# Changes to an antibody Fv against a Phascolarctobacterium head-tail adaptor protein

The binder covered a face of this head-tail adaptor protein built mostly from strands, where charged side chains lay among hydrophobic ones. All structures and outcomes here were predicted by a model, and real binding may differ.

Target sequence: MNPGKLNKRIDLLESVWSGDGQGGRKQEWNLFRNVAAAVVQQAFSSAAIQGAESSLAITEITIRKIPVELTGWRVRYKNEIYEVLSCDNTAADRTILQCRKIVKR

Starting design: VH: QVQLVESGPGRVKPSQTLSLTCTVSGDSISNSSNLWNWIRQPAGKELEWIGRIDASGGTIYNPSLKSRVTISVDRSKNEFSLTLNSVTAADTAVYFCGRLDTFDYRDYWGQGTLVTVSS VL: AIQMTQSPSTLSASVGDRVTITCRASQDKPILVAWYQQKPGKAPKLLIYDNDKLQSGVPTRFSGSGSGTEFTLTISSLQPDDFASYYCQQTRGIYTFGRGTKVEIK

Predicted starting complex, target first:
Amino acid sequence: MNPGKLNKRIDLLESVWSGDGQGGRKQEWNLFRNVAAAVVQQAFSSAAIQGAESSLAITEITIRKIPVELTGWRVRYKNEIYEVLSCDNTAADRTILQCRKIVKR
Amino acid sequence: QVQLVESGPGRVKPSQTLSLTCTVSGDSISNSSNLWNWIRQPAGKELEWIGRIDASGGTIYNPSLKSRVTISVDRSKNEFSLTLNSVTAADTAVYFCGRLDTFDYRDYWGQGTLVTVSS
Amino acid sequence: AIQMTQSPSTLSASVGDRVTITCRASQDKPILVAWYQQKPGKAPKLLIYDNDKLQSGVPTRFSGSGSGTEFTLTISSLQPDDFASYYCQQTRGIYTFGRGTKVEIK
């Protein structure tokens, strides 16, 4: 993958906790920023990462570097929601996210 | 060439409701990438962020104003609006609307409109 | 909400001086800071975003730095056009502005 070819758009969603008026808390997901991205759909081999056939498709997303830890955030891309499983900020010019689509039942 | 223009009354009486509209041109209020903000500045004082709204209608408000503020969109007119209830003289300020996100690394601000709260 | 304590409130300097303005966050949490310039009667203008990234069209004499709780805006060689007020802004979640620094040309 060429990380310099950021030709897609994604939304970075940050969780915000608020009161629900009942003494509890609810999680909301707010648009933090829309950014240019490279989006690569990848599937891991179930044999290589085996845990009960957890060969769910992994989407690798590359963006320009943001100096914030994005693990646990969400991404919206083409009306699909992904959870950010890991965030690699070691490169000087880019952030690489490993994401999994959130499947609705 | 995104442009934002505030409009509304320049004077509001105490205890009444302040209502302002921001008209957007050169961009769509329905664009899911954008965050639409209201900010105010009393004369000679610091900027105060009031709140923001996204294209889906999701809002975040300054906690100090949350009980009195509503921000909404009108997609048919390509506008977003501010309502601030129960105003006092402390609400006298220049009010700015803005697209204050960093998705294209640019801010767009309106020119500001003065709202005076007085009898 | 995170409060941003900005210092100094007023700064007098001569053309050519190096100017440094500081904002301190009330909590040690990861935040993103923007810096704005505002001239009288005008809307603010973005100078720096994401702590240290220079906005397009802004002169390179402006720079931002910082992480954690302390953030700075530096003007390496003050120019006559730099007479203005400067504001930091915390841009994660609830946006919070500092109280501003007025830079006066001596």

H: and L: mark the binder's heavy and light chains, each numbered sequentially; unprefixed residues belong to the target. Each round was compared with the current lead, initially the starting design.

## Round 1: L:Lys53 to Tyr, L:Gly93 to Lys

L:Lys53 in CDR-L2 grazed Lys65, and L:Gly93 in CDR-L3 grazed Glu14. This variant's predicted binding was on par with the current lead's. The tyrosine only brushed Arg64 and Lys65, and the lysine found no lasting partner despite the nearby acid.

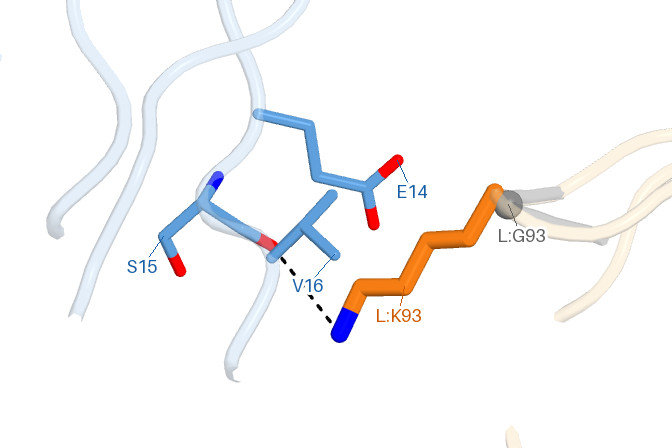
L:Gly93 to Lys near Glu14 and Val16, with the old side chain gray, the new one orange and the target blue. Only one of the repeated predictions is pictured each time, with dashes for its possible hydrogen bonds; a bond that most other predictions lack is treated as absent in the text.

## Round 2: H:Ser32 to Tyr, H:Leu35 to Ile

In CDR-H1, H:Ser32 skimmed Asp11 and Leu31, while H:Leu35 rested against Leu31. There was reason to expect neither stronger nor weaker binding. Isoleucine kept the hydrophobic contact, and tyrosine merely skimmed Asp11 and Asn34.

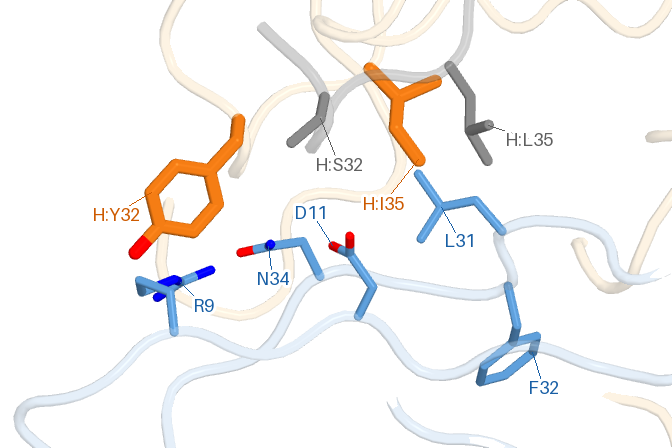
H:Ser32 to Tyr and H:Leu35 to Ile near Asp11, Leu31 and Asn34.

## Round 3: H:Phe103 to Leu, L:Leu32 to Tyr

H:Phe103 in CDR-H3 lay against Arg9 and Asn34; L:Leu32 in CDR-L1 met Phe32, Pro67 and Val68. Binding was expected to stay level. The binder shifted, putting the leucine on Val35 and Ala36 and the tyrosine on Phe32 and Arg33. H:Arg52 traded its hydrogen bond to Leu31's backbone for a salt bridge with Asp11, so gains and losses may have cancelled.

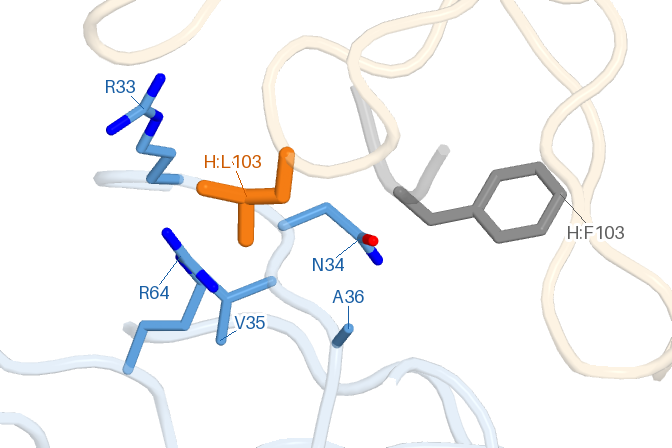
H:Phe103 to Leu near Val35 and Ala36, with the old binder overlaid on the new pose.

## Round 4: H:Asn34 to Tyr, H:Phe103 to Leu, L:Lys53 to Asn

H:Asn34 in CDR-H1 had no lasting contact, H:Phe103 met Arg9 and Asn34, and L:Lys53 grazed Lys65. Together the changes would probably improve binding greatly, and the variant became the current lead.

The tyrosine brushed Leu31, the leucine met Arg9 and Val35, and the asparagine stood clear. Elsewhere, H:Thr102 gained a hydrogen bond to Asn34's backbone, H:Ile60 reached Val16, and L:Arg92 reached Trp73. Better-seated loops, or one less positive charge near Lys65, may have helped, but no change was isolated.

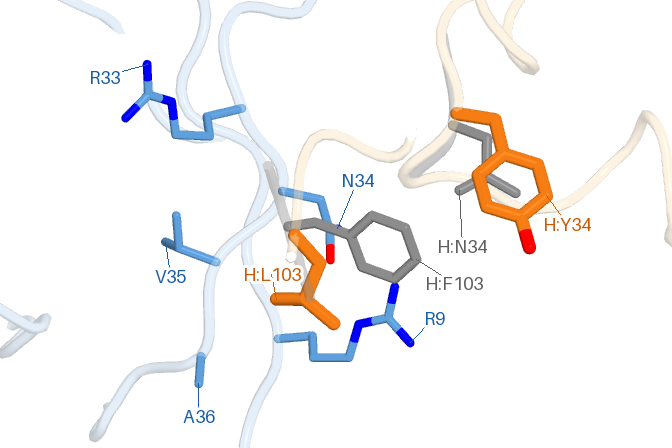
H:Phe103 to Leu and H:Asn34 to Tyr near Arg9, Asn34 and Val35.

## Round 5: H:Ala55 to Ser, H:Leu103 to Phe

H:Ala55 in CDR-H2 had no steady partner, and H:Leu103 touched Arg9 and Val35. The variant was predicted to bind better and became the current lead. The restored phenylalanine spread across Arg9, Asn34, Val35 and Ala36. Its broad ring plausibly covered this patch better, although the serine, still without a partner, could have contributed indirectly.

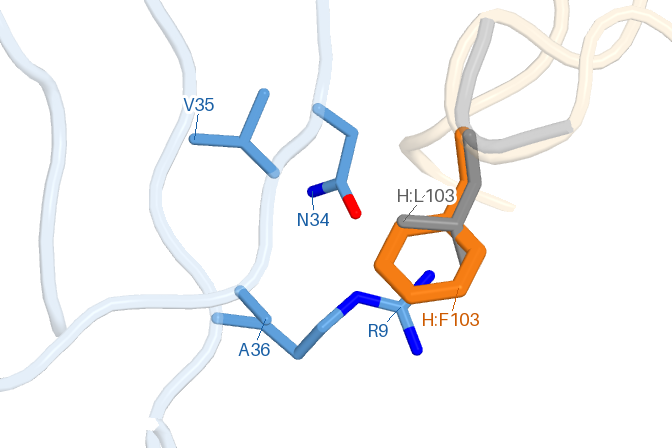
H:Leu103 to Phe beside Arg9, Asn34, Val35 and Ala36.

## Round 6: H:Ser33 to Arg, H:Leu35 to Thr

H:Ser33 sat against Asn34, and H:Leu35 against Leu31. The predicted outcome was a steep decline in binding. Arginine put its positive charge beside Arg9, while threonine scarcely reached Leu31. The binder moved, and H:Thr102 lost its hydrogen bond. Repulsion and poorer hydrophobic contact were both plausible causes.

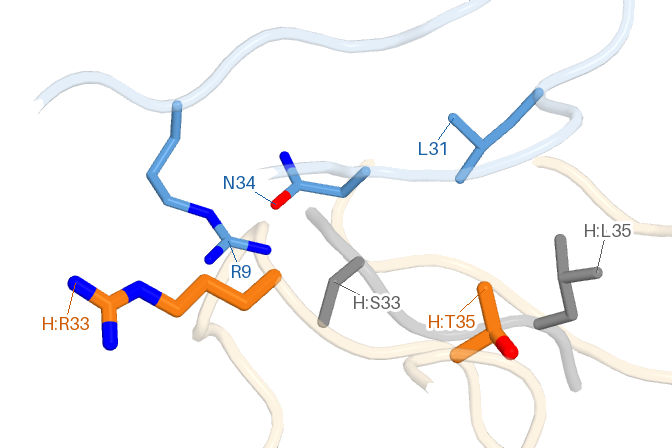
H:Ser33 to Arg and H:Leu35 to Thr near Arg9, Leu31 and Asn34.

## Round 7: H:Thr102 to Gly, H:Tyr105 to Asn, L:Gly93 to Arg

In CDR-H3, H:Thr102 and H:Tyr105 both pressed against Arg33, hydrogen bonding to Asn34's backbone and Arg33 respectively. L:Gly93's backbone now bonded to Glu14. This variant's modelled binding was far weaker than the current lead's. In a shifted pose, glycine hardly reached Arg33, asparagine lost contact, and arginine lay on Val16. Losing those hydrogen bonds and the cover over Arg33 probably mattered.

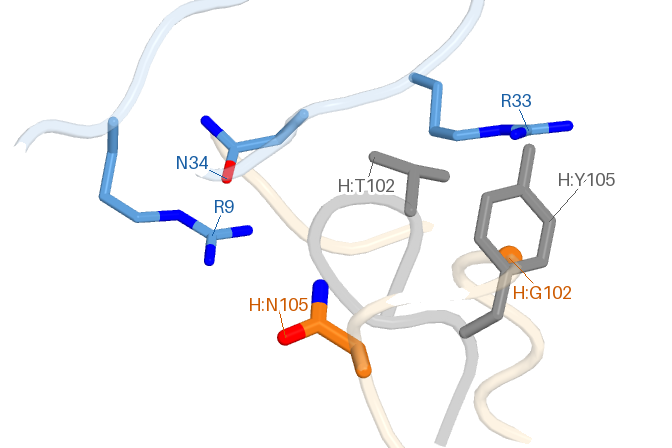
H:Thr102 to Gly and H:Tyr105 to Asn near Arg33 and Asn34, with the old binder overlaid on the new pose.

## Round 8: H:Thr102 to Tyr, H:Tyr105 to Leu

Both original residues lay against Arg33, with H:Thr102 also bonding to Asn34's backbone. There was reason to expect much weaker binding. The binder slid: the new tyrosine still touched Arg33 but bonded through its backbone to Arg64, where the leucine also settled. These contacts apparently could not replace the original hydrogen bonds.

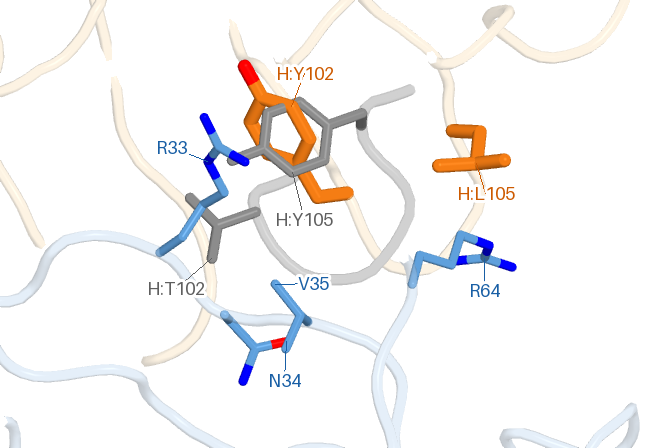
H:Thr102 to Tyr and H:Tyr105 to Leu near Arg33 and Arg64, with the old binder overlaid on the new pose.

## Round 9: H:Leu35 to Met, H:Phe103 to Tyr, H:Tyr105 to Trp

H:Leu35 touched Leu31, H:Phe103 covered the patch from Arg9 to Ala36, and H:Tyr105 held Arg33. Binding was expected to decrease sharply. The binder adopted another pose, with methionine on Arg9 and Asn34, tyrosine on Arg64, and tryptophan just brushing Arg64. Though chemically conservative, the larger rings may not have fitted the original site.

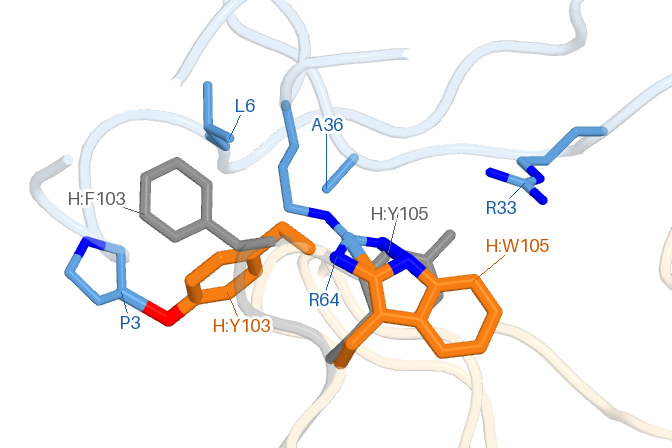
H:Phe103 to Tyr and H:Tyr105 to Trp near Arg33 and Arg64, with the old binder overlaid on the new pose.

## Round 10: H:Ser33 to Leu, H:Arg52 to Phe, L:Gly93 to His

H:Ser33 touched Asn34, H:Arg52 in CDR-H2 hydrogen bonded to Leu31's backbone, and L:Gly93 bonded to Glu14. These changes would probably compromise binding severely. The binder could not be placed reliably, leaving no contacts to explain the result, though a phenylalanine side chain cannot donate arginine's hydrogen bond.

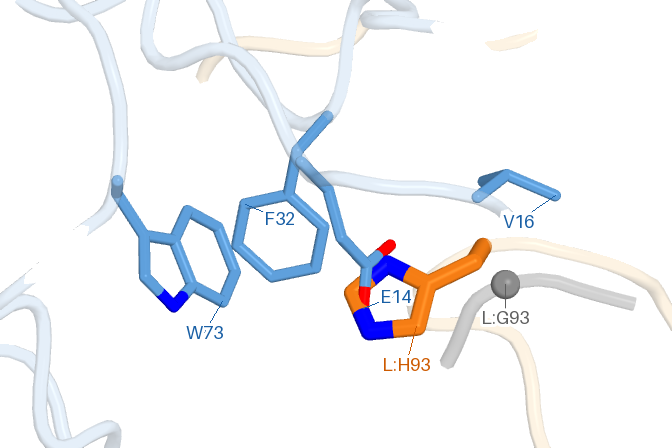
L:Gly93 to His near Glu14 and Val16, with the variant overlaid on the earlier pose.

## Round 11: H:Asp54 to Ser, L:Leu32 to Glu, L:Asp50 to Tyr

H:Asp54 lay against Leu31 and bonded to its backbone, L:Leu32 touched Phe32 and Val68, and L:Asp50 formed a salt bridge with Arg33. The variant was predicted to bind far worse. Glutamate took over the salt bridge and tyrosine hydrogen bonded to Arg33, but serine only grazed Leu31. Losing that backbone bond, or putting a charge against Phe32, may have been costly.

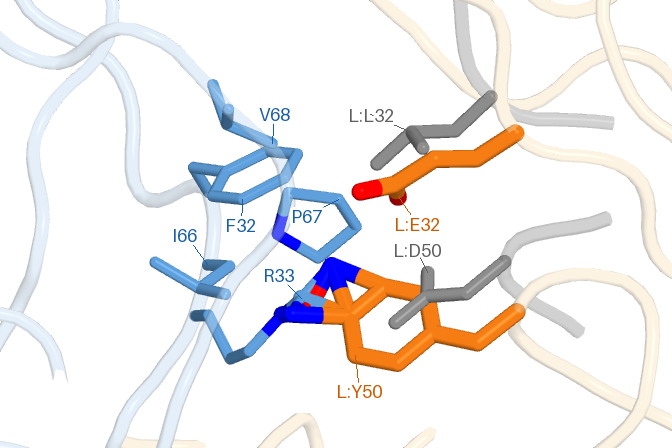
L:Leu32 to Glu and L:Asp50 to Tyr near Phe32, Arg33 and Val68.

## Round 12: H:Ile60 to His, H:Thr102 to Gln, H:Phe103 to Gln

H:Ile60 rested on Asn30, H:Thr102 engaged Arg33 and Asn34, and H:Phe103 covered the adjoining patch. The computed outcome was a large decline in binding. H:Gln102 preserved the bond to Asn34's backbone, but H:Gln103 offered only a hydrogen bond to Arg9, and histidine skimmed Asn30 and Leu31. Lost nonpolar contact seemed a likely cause.

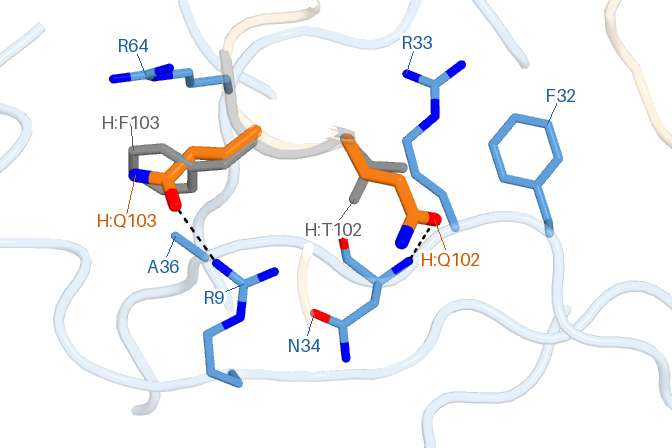
H:Thr102 to Gln and H:Phe103 to Gln near Arg9, Arg33 and Asn34, with the old binder overlaid on the new pose.

## Round 13: H:Ser56 to Gln, L:Gly93 to His

H:Ser56 in CDR-H2 grazed Arg76, and L:Gly93's backbone bonded to Glu14. Predicted binding was far weaker than the current lead's. Glutamine found no partner, histidine lost the bond to Glu14, and H:Ile60 left Asn30. Glycine may have allowed a backbone shape that suited Glu14.

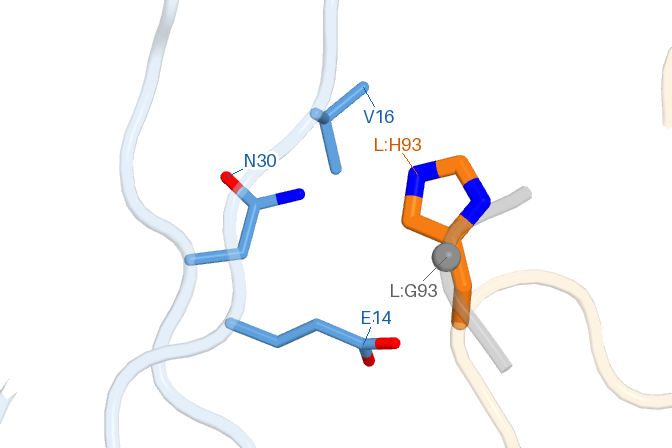
L:Gly93 to His near Glu14, Val16 and Asn30.

## Round 14: H:Tyr34 to Arg, L:Gly93 to Ser

H:Tyr34 brushed Leu31, while L:Gly93 bonded to Glu14. There was reason to expect much weaker binding. Arginine still brushed Leu31 and serine hydrogen bonded to Glu14, so local contacts explained little. However, H:Thr102 lost its bond to Asn34 and H:Phe103 left Val35, suggesting an indirect disturbance of CDR-H3.

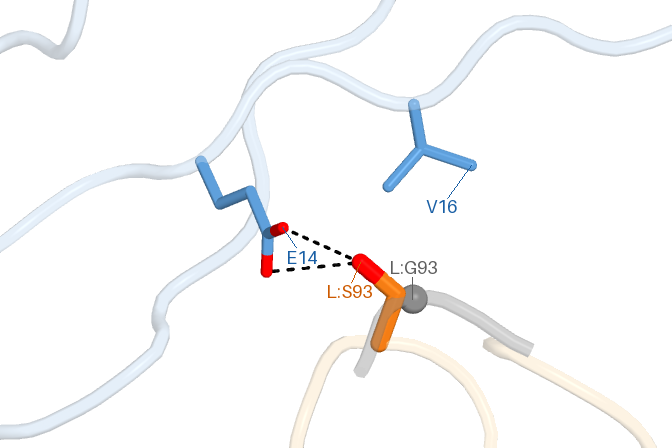
L:Gly93 to Ser near Glu14 and Val16.

## Round 15: H:Asp54 to Glu, H:Phe103 to Pro

H:Asp54 bonded to Leu31's backbone, and H:Phe103 spanned Arg9, Asn34, Val35 and Ala36. Binding was expected to fall steeply. In a displaced pose, the longer acid bonded to Asn34 but approached the like-charged Asp11, while proline met Pro3, Leu6 and Ala36. H:Arg52 and H:Thr102 lost their bonds to the target's backbone, probably adding to the cost.

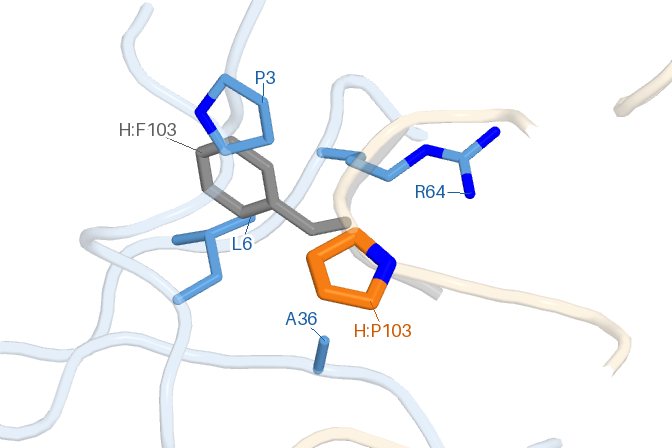
H:Phe103 to Pro near Pro3, Leu6 and Ala36, with the old binder overlaid on the new pose.

## Round 16: H:Ile60 to Phe, L:Arg92 to Tyr

H:Ile60 rested on Asn30; L:Arg92 in CDR-L3 formed a salt bridge with Glu14 and lay against Phe32 and Trp73. These changes would probably leave binding about the same, so the current lead stayed. In a different pose, phenylalanine met Leu31, while tyrosine hydrogen bonded to Glu14 and touched Asn30 and Phe32, perhaps compensating for the salt bridge.

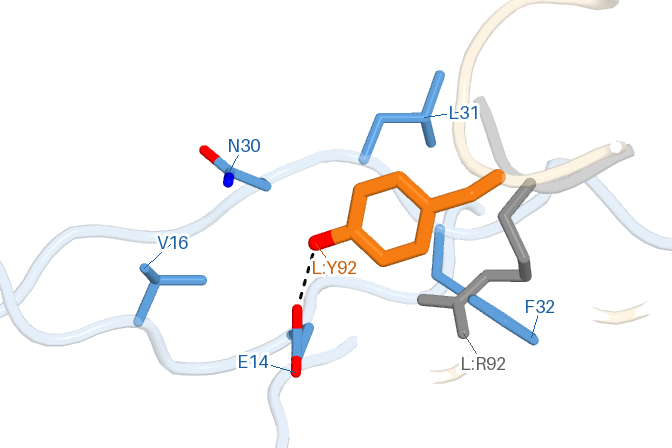
L:Arg92 to Tyr near Glu14, Asn30 and Phe32, with the old binder overlaid on the new pose.

## Round 17: H:Thr102 to Glu, H:Phe103 to Tyr, L:Gly93 to Leu

H:Thr102 engaged Arg33 and Asn34, H:Phe103 covered the neighbouring patch, and L:Gly93 bonded to Glu14. The variant was predicted to bind far worse. No dependable placement emerged, so contacts could not identify the cause.

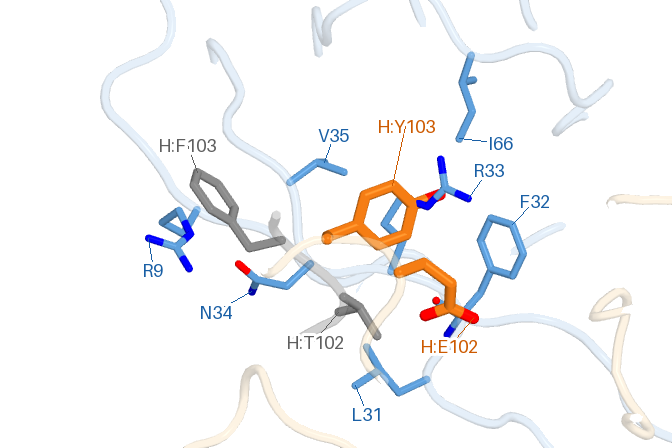
H:Phe103 to Tyr and H:Thr102 to Glu near Arg9, Arg33 and Asn34, with the variant overlaid on the earlier pose.

## The best design

The round 5 design was best overall, with a confidently modelled interface and far stronger predicted binding than the start. It retained H:Asn34 to Tyr, H:Ala55 to Ser and L:Lys53 to Asn. These residues made little direct contact, so any benefit was probably indirect.

Final design: VH: QVQLVESGPGRVKPSQTLSLTCTVSGDSISNSSYLWNWIRQPAGKELEWIGRIDSSGGTIYNPSLKSRVTISVDRSKNEFSLTLNSVTAADTAVYFCGRLDTFDYRDYWGQGTLVTVSS VL: AIQMTQSPSTLSASVGDRVTITCRASQDKPILVAWYQQKPGKAPKLLIYDNDNLQSGVPTRFSGSGSGTEFTLTISSLQPDDFASYYCQQTRGIYTFGRGTKVEIK

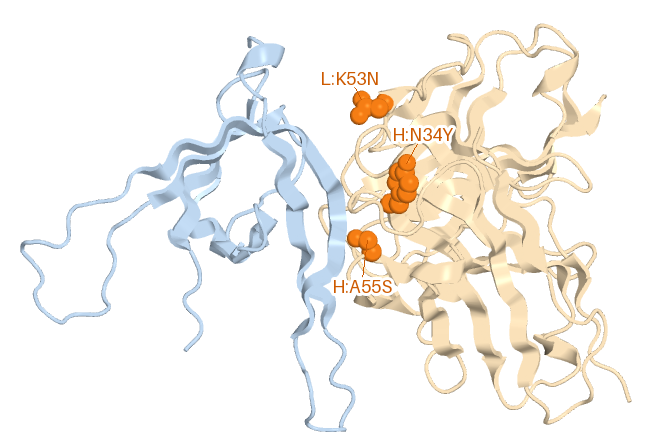
The final complex, with the target pale blue, the binder pale orange and side chains differing from the start as orange spheres.

## What the target wanted

The predictions favored a binder that followed the stretch from Asn30 to Ala36. H:Arg52, H:Asp54 and H:Thr102 hydrogen bonded to the target's backbone there. Arg33 suited an acid at L:50 and tyrosine's ring and hydroxyl at H:105. Hydrophobic side chains suited H:35, H:60 and L:32, with phenylalanine at H:103, small serine at H:33 and tyrosine at H:34. Glu14 paired with glycine's backbone at L:93 and arginine at L:92, although tyrosine at L:92 was tolerated in another pose.

The predictions argued against like charges beside Arg9 or Asp11, polar replacements at hydrophobic contacts, and disturbing H:Thr102, H:Tyr105 or, once it bonded to Glu14, L:Gly93. Because changes always came in groups, these preferences remained inferences.